# Reading a Helix Against 8-oxo-dGTP Diphosphatase

The target is 8-oxo-dGTP diphosphatase from Planctomycetia, from a family of enzymes that clear oxidised nucleotides. The binder is a 65-residue minibinder. Every structure and every outcome below was computed; nothing here was measured at the bench.

Target sequence: MSEIKKIAIAVVEDNGRFLVGPRCSDDPLNGLNEFPGGKVEPGETVVAAAIRECNEEAGIEVRAVGFYPMTIHHYDHVSVELNFIACVPAGESELQNEFRWIERELLAEYAFPEGNAEILATLANQTTPKPLF

Starting design: MSEEERRERLKELERRAEELRKELGRDPILDNFIERALEFVEDGGIDITVEEFSKKVREYKEKLQ

Folding the sequences together gives this model.
Amino acid sequence: MSEIKKIAIAVVEDNGRFLVGPRCSDDPLNGLNEFPGGKVEPGETVVAAAIRECNEEAGIEVRAVGFYPMTIHHYDHVSVELNFIACVPAGESELQNEFRWIERELLAEYAFPEGNAEILATLANQTTPKPLF
Amino acid sequence: MSEEERRERLKELERRAEELRKELGRDPILDNFIERALEFVEDGGIDITVEEFSKKVREYKEKLQ
């Protein structure tokens, strides 16, 4: 029986652009593109984790404004619960770790991990984010 | 809304969420929707009445079918 890991992902949007950076990891997903994100820490909400990961990975302060539908993705040895939190910039920041803004229309041109297929389809079909609330 | 009012609203929403889980049954996707909504109320990201919350949960359940 596989355990499902809870992951918080920040979908940060500014003026029709999304914050994306290269994945740096020891796993086969190294070099693919990703949104800021990571494991939810004990005692931490998913929303708080998404905000924290943006600051840690991309060097940007953000405000959470909604969420997209969760997906569960099954890799060979682990399943992940991907929680997508819609965010916007919340102040002056300098981007780090090669994170950059990519136009909505161009997201499909980039290689992302397979677990992101649904969120990418959602973003491609909307002119503005539509949080579930 | 004041911090105290927000805490009271959150308690009401948590009670309603439990009632909805019992009524609508167990569904991991619906449970996730409810949990995220409660986190947004807790963090001050939205201000929603118990009635609006219930309506959105039921609407989301309908879409899952």

The starting design laid its second helix across the target. F40 sat deepest, against the target's V47, A64, V65, G66 and F67. F33 touched F67, L132 and F133, while A37 met F133. Along one edge, R36 lay over V46 and F67 and hydrogen-bonded to N83, though the target's K6, also positive, was close. N32 touched M70 and also bonded to N83. E39 sat by T45, its side chain hydrogen-bonded to the backbone of V46. Outside that helix, I46, I48 and K56 rested on F133, and Y60 on L132.

This design was the first reference. Each variant was compared with the reference of the moment and replaced it only if predicted to be better.

## R36→E

With R36→E, the binder was predicted to bind the target much less readily, so the reference stayed. Arginine had covered V46 and F67 and bonded to N83; with glutamate, the prediction settled on no reliable placement. A likely reason is charge: the target's E81 is nearby, and two negative groups repel.

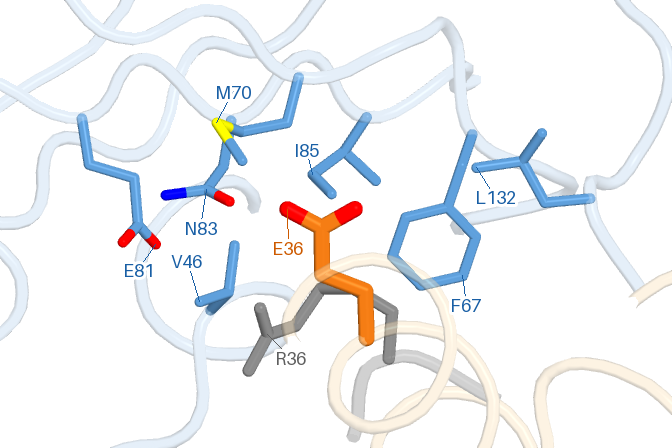
Close-up of R36→E, with the old side chain in gray, the new one in orange and target residues including V46, F67, E81 and N83 in blue. These views use one predicted model apiece and draw its polar contacts as dashes; some don't hold up in repeat predictions, and the text doesn't count them.

## R36→V

R36→V was probably a neutral change, and the reference was kept. Valine gave up the hydrogen bond to N83 and the contact with V46 but still touched F67. Its greasy side chain probably suits that ring well enough to offset what was lost.

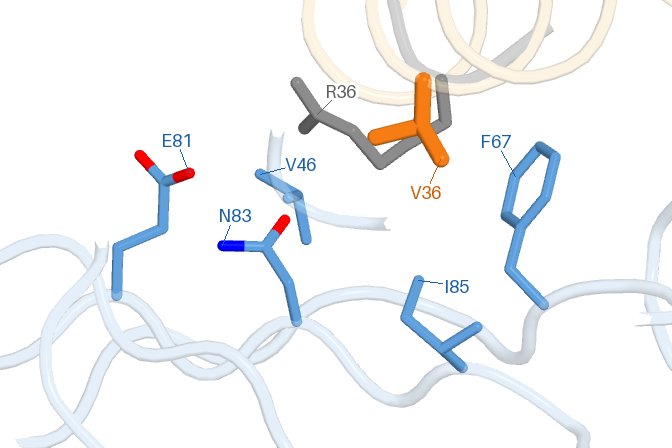
Close-up of R36→V, with target residues V46, F67, E81, N83 and I85.

## F33→E

Given F33→E, the expected binding was diminished, and the reference did not change. Phenylalanine had been sitting among the target's F67, L132 and F133. Glutamate left no dependable pose, plausibly because a charged group gains little from such oily neighbours.

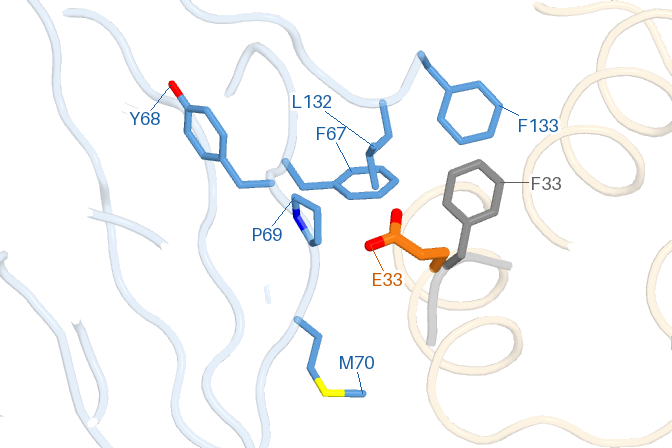
Close-up of F33→E laid onto the earlier design's pose, with target residues F67, Y68, P69, M70, L132 and F133.

## F40→Y

The F40→Y variant was predicted to bind less readily than the reference, which stayed in place. The two side chains differ only by a hydroxyl, yet the predicted pose became unreliable. F40 was surrounded by V47, A64, V65, G66 and F67, and a polar group is probably unwelcome in such a nonpolar spot.

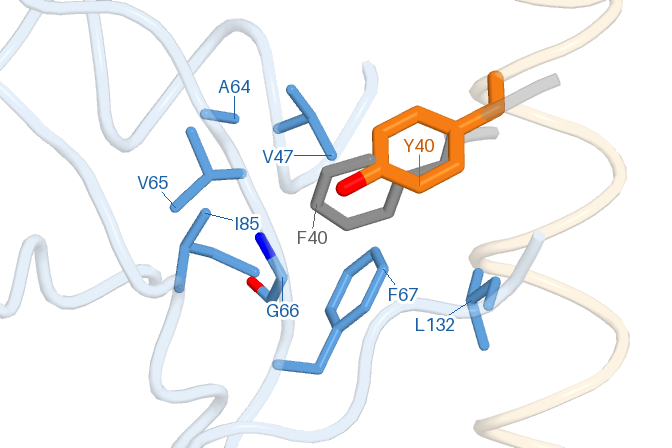
Close-up of F40→Y, with target residues including V47, A64, V65, G66 and F67.

## P28→F with K56→R

P28→F and K56→R together were probably a neutral change, so neither was carried forward. At the start of the helix, P28 had only grazed M70, whereas F28 covered M70 and I72. R56 kept lysine's contact with F133, and the unchanged R36 gained a salt bridge with E81. Why these additions brought no predicted gain is not clear from the contacts.

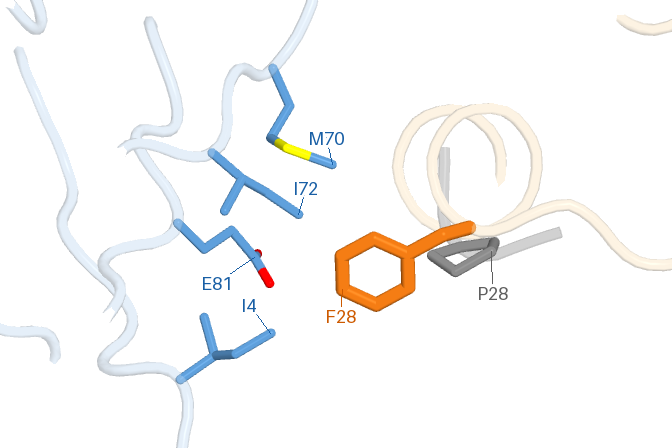
Close-up of P28→F, with target residues I4, M70, I72 and E81.

## A37→M with D43→V

A37→M and D43→V together gave a binder predicted to bind far more readily, and the pair became the new reference. Alanine at 37 had reached only F133; the longer methionine touched F67 as well. D43 had brushed T45 and V47, and V43 made no steady contact. I48 lost its hold on F133. The extra nonpolar reach of M37 may have helped, but the mutations came as a pair, so the credit cannot be divided.

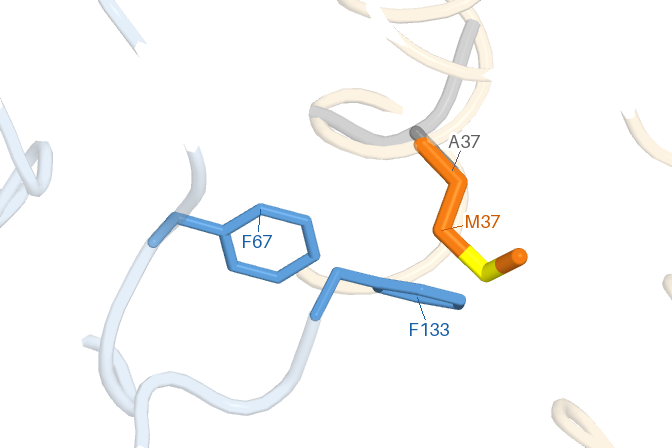
Close-up of A37→M, with target residues F67 and F133.

## P28→I

Given P28→I, the expected binding was unaltered, and the reference kept its proline. Isoleucine touched I72, where proline had only skimmed M70, and E39 picked up a contact with V46. As with phenylalanine here, more contact brought no predicted benefit, perhaps because this position lies at the margin of the interface.

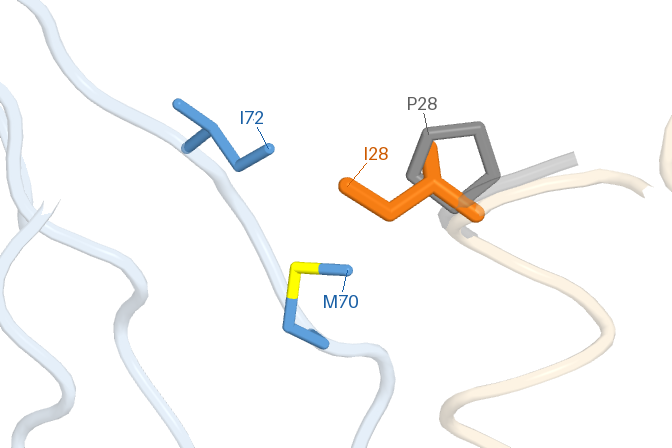
Close-up of P28→I, with target residues M70 and I72.

## F40→L

F40→L was probably a much better binder, and it became the new reference. Leucine touched the same residues as phenylalanine: V47, A64, V65, G66 and F67. Nearby, V43 now met V47, and I48 regained F133. Leucine is smaller and just as nonpolar, so it may simply fit this pocket with less strain, though its own contacts do not prove that.

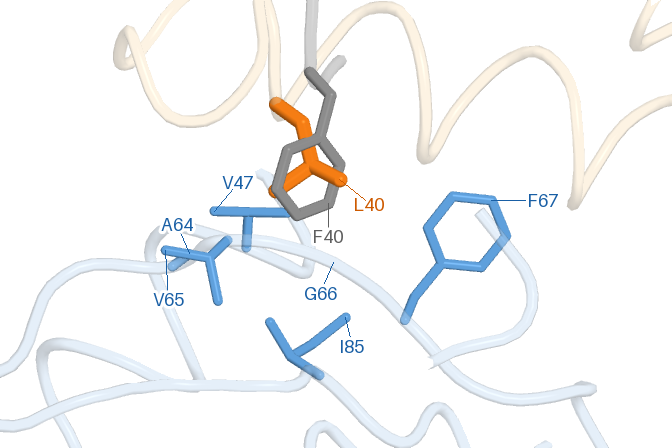
Close-up of F40→L, with target residues V47, A64, V65, G66, F67 and I85.

## R36→Q

With R36→Q, the binder was predicted to bind less readily, so arginine stayed in the reference. Glutamine still touched F67 and bonded to N83 but let go of V46, and N32 lost a hydrogen bond to E81. Glutamine offers neither arginine's positive charge near E81 nor valine's greasy surface, which may be why it fell short.

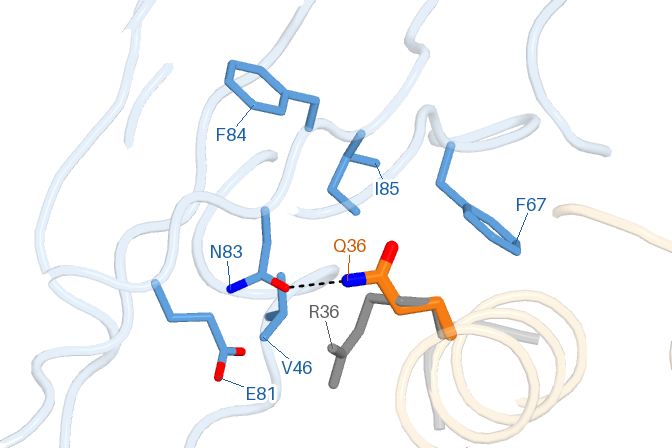
Close-up of R36→Q, with target residues V46, F67, E81, N83, F84 and I85.

## R36→Q with M37→A

R36→Q and M37→A together were probably a much worse binder, and the reference held. A37 still touched F67 and F133, but N32 lost its bond to E81, E39 its bond to the backbone of V46, and L40 its contact with V47. R36→Q alone had been predicted to cost less, which hints that the larger M37 was contributing.

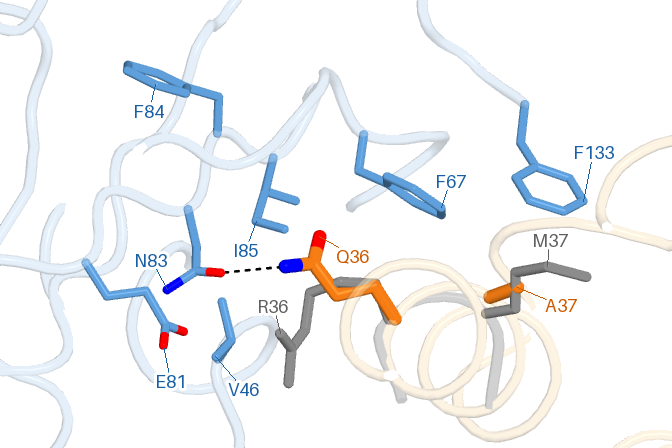
Close-up of R36→Q and M37→A, with target residues including V46, F67, E81, N83 and F133.

## E39→D with I48→L

Given E39→D and I48→L, the expected binding was diminished, and the reference was unchanged. In the reference, E39's side chain bonded to the backbone of V46 and V47. Aspartate still touched T45 and V47 but lost those bonds, probably because it is shorter. L48 kept isoleucine's contact with F133, though its share in the result cannot be separated out.

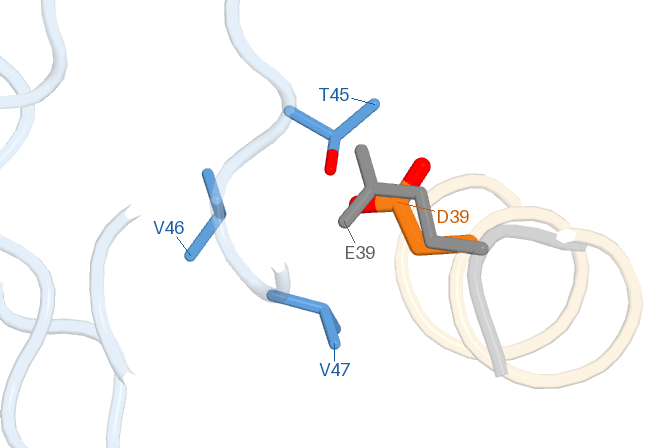
Close-up of E39→D, with target residues T45, V46 and V47.

## R58→E

R58→E was predicted to leave binding as it was, and it was not adopted. Neither arginine nor glutamate made steady contact with the target from this place on the third helix. Even a full reversal of charge seems to matter little at that distance.

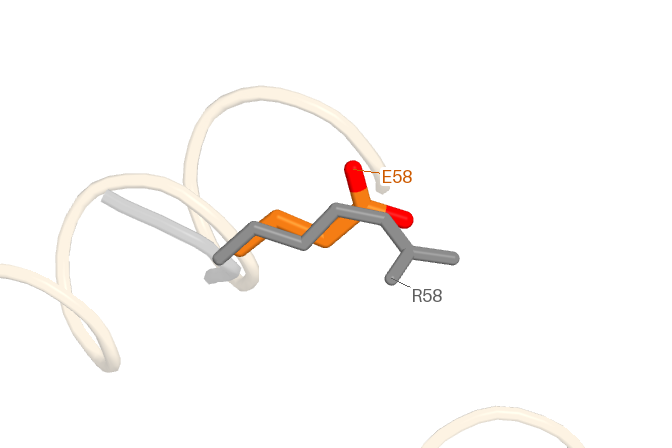
Close-up of R58→E, where no target residue is close enough to be drawn.

## N32→D with I48→M

N32→D and I48→M together were probably a much worse binder, so the reference remained. N32 had touched M70 and bonded to both E81 and N83. D32 lost all of that and placed a negative charge near E81, a likely source of repulsion. R36 also lost its bond to N83, while M48 still met F133. The pairing leaves the blame formally unsettled.

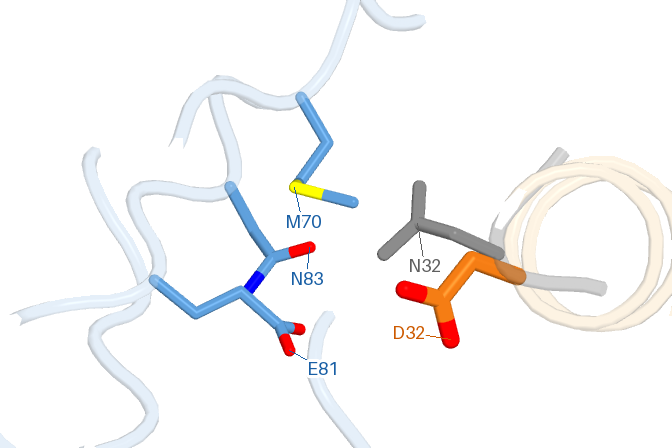
Close-up of N32→D, with target residues M70, E81 and N83.

## E39→A with E42→G

E39→A and E42→G together gave a binder predicted to bind less readily, and the reference stayed. A39 still touched T45 and V47 but, being nonpolar, could not bond to the backbone of V46 and V47. E42 had merely grazed T45, and G42 touched nothing steadily. R36 swapped its bond to N83 for bonds to the backbone of Y68 and F84. Glycine may also have loosened the helix, so the cause stays open.

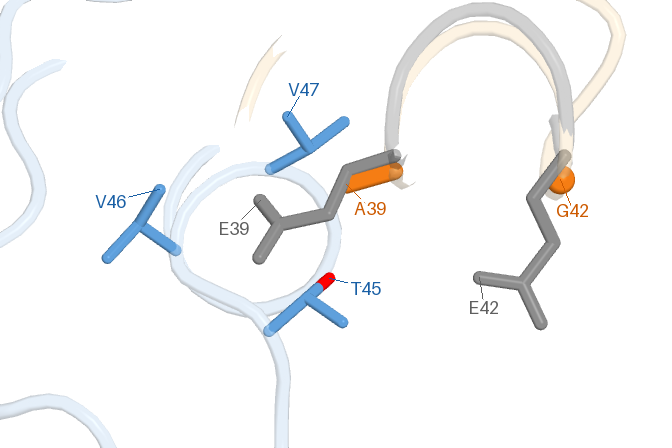
Close-up of E39→A and E42→G, with target residues T45, V46 and V47.

## R36→E with V43→H

Given R36→E and V43→H, the expected binding was much diminished, and neither was kept. The pose shifted: E36 held on to F67 only, N32 lost M70, E81 and N83, and E39 gained a bond to T45. H43 still touched V47. Repulsion between E36 and E81 again offers a plausible reason, though histidine's part is unknown.

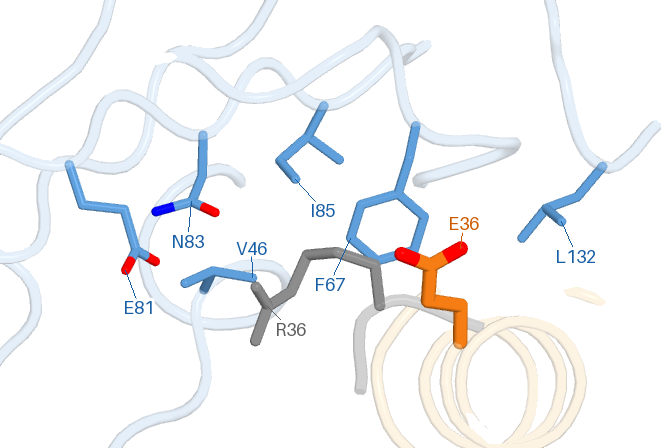
Close-up of R36→E, with target residues V46, F67, E81, N83, I85 and L132.

## F33→Y with K63→V

F33→Y and K63→V together were probably a neutral change, and the reference was retained. Y33 touched F67 and L132 just as phenylalanine had. K63 had only skimmed L132, and V63 did not reach it. An aromatic ring seems to be what matters at 33, with room for a hydroxyl.

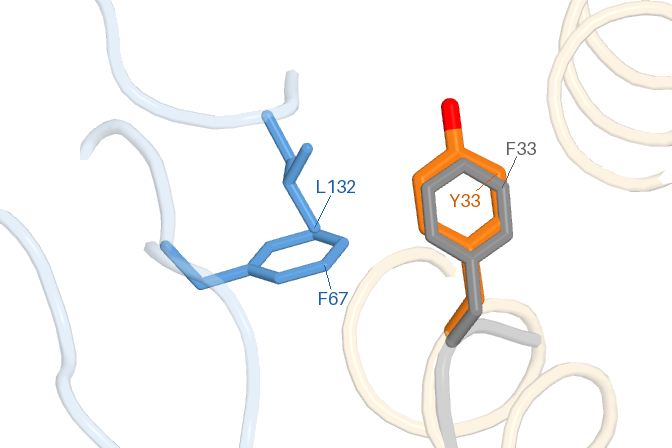
Close-up of F33→Y, with target residues F67 and L132.

## R36→L

With R36→L, the binder was predicted to bind as before, so the reference kept its arginine. Leucine lost the hydrogen bond to N83 but covered V46 and F67 and added I85. Nonpolar contact probably made up for the missing bond, much as it seemed to with valine.

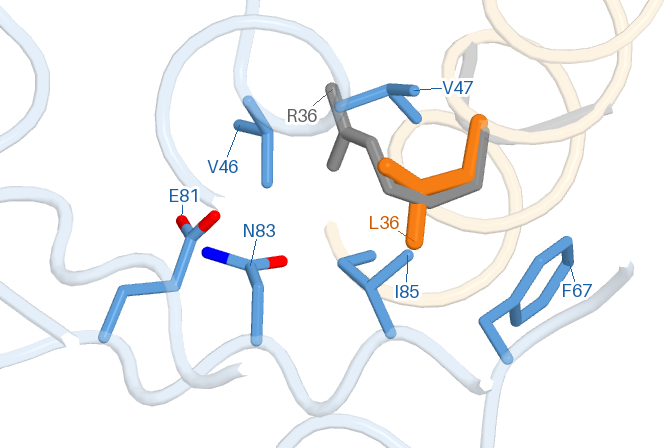
Close-up of R36→L, with target residues V46, V47, F67, E81, N83 and I85.

## The best design

The overall best was the starting design carrying A37→M, D43→V and F40→L, predicted to bind far better than the original.

Final design: MSEEERRERLKELERRAEELRKELGRDPILDNFIERMLELVEVGGIDITVEEFSKKVREYKEKLQ

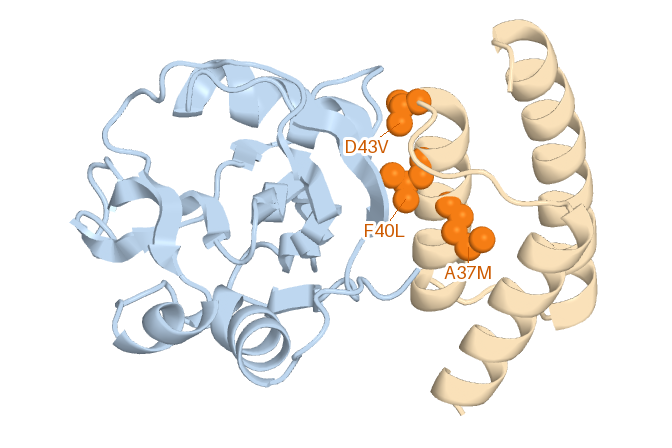
The whole final complex, with the target in pale blue, the binder in pale orange and the side chains that differ from the start as orange spheres.

## What this target wants from a binder

The predictions favor a helix with a nonpolar face set against V47, A64, V65, G66 and F67. Position 40 is its center: leucine was favored over phenylalanine, and tyrosine's hydroxyl was not tolerated. Position 33 wants an aromatic ring beside F67 and L132, not a charge. Position 37 seems to reward methionine over alanine, though it was never tested alone. Valine at 43 arrived with that methionine, so its own value is unproven.

Around the edge, polarity needs more care. Position 36 accepts arginine, valine or leucine, but glutamine was weaker in the predictions and glutamate much worse. Near E81, added negative charge is best avoided, and the asparagine at 32 is worth keeping. Glutamate at 39 appears to matter for its bonds to the backbone of V46 and V47, although both replacements there came with a second mutation.

The contacts that I46, I48, K56 and Y60 make with F133 and L132 look useful, but were barely probed on their own. Positions 28 and 58 offered no predicted gain, a reminder that extra contact at the margin need not mean better binding.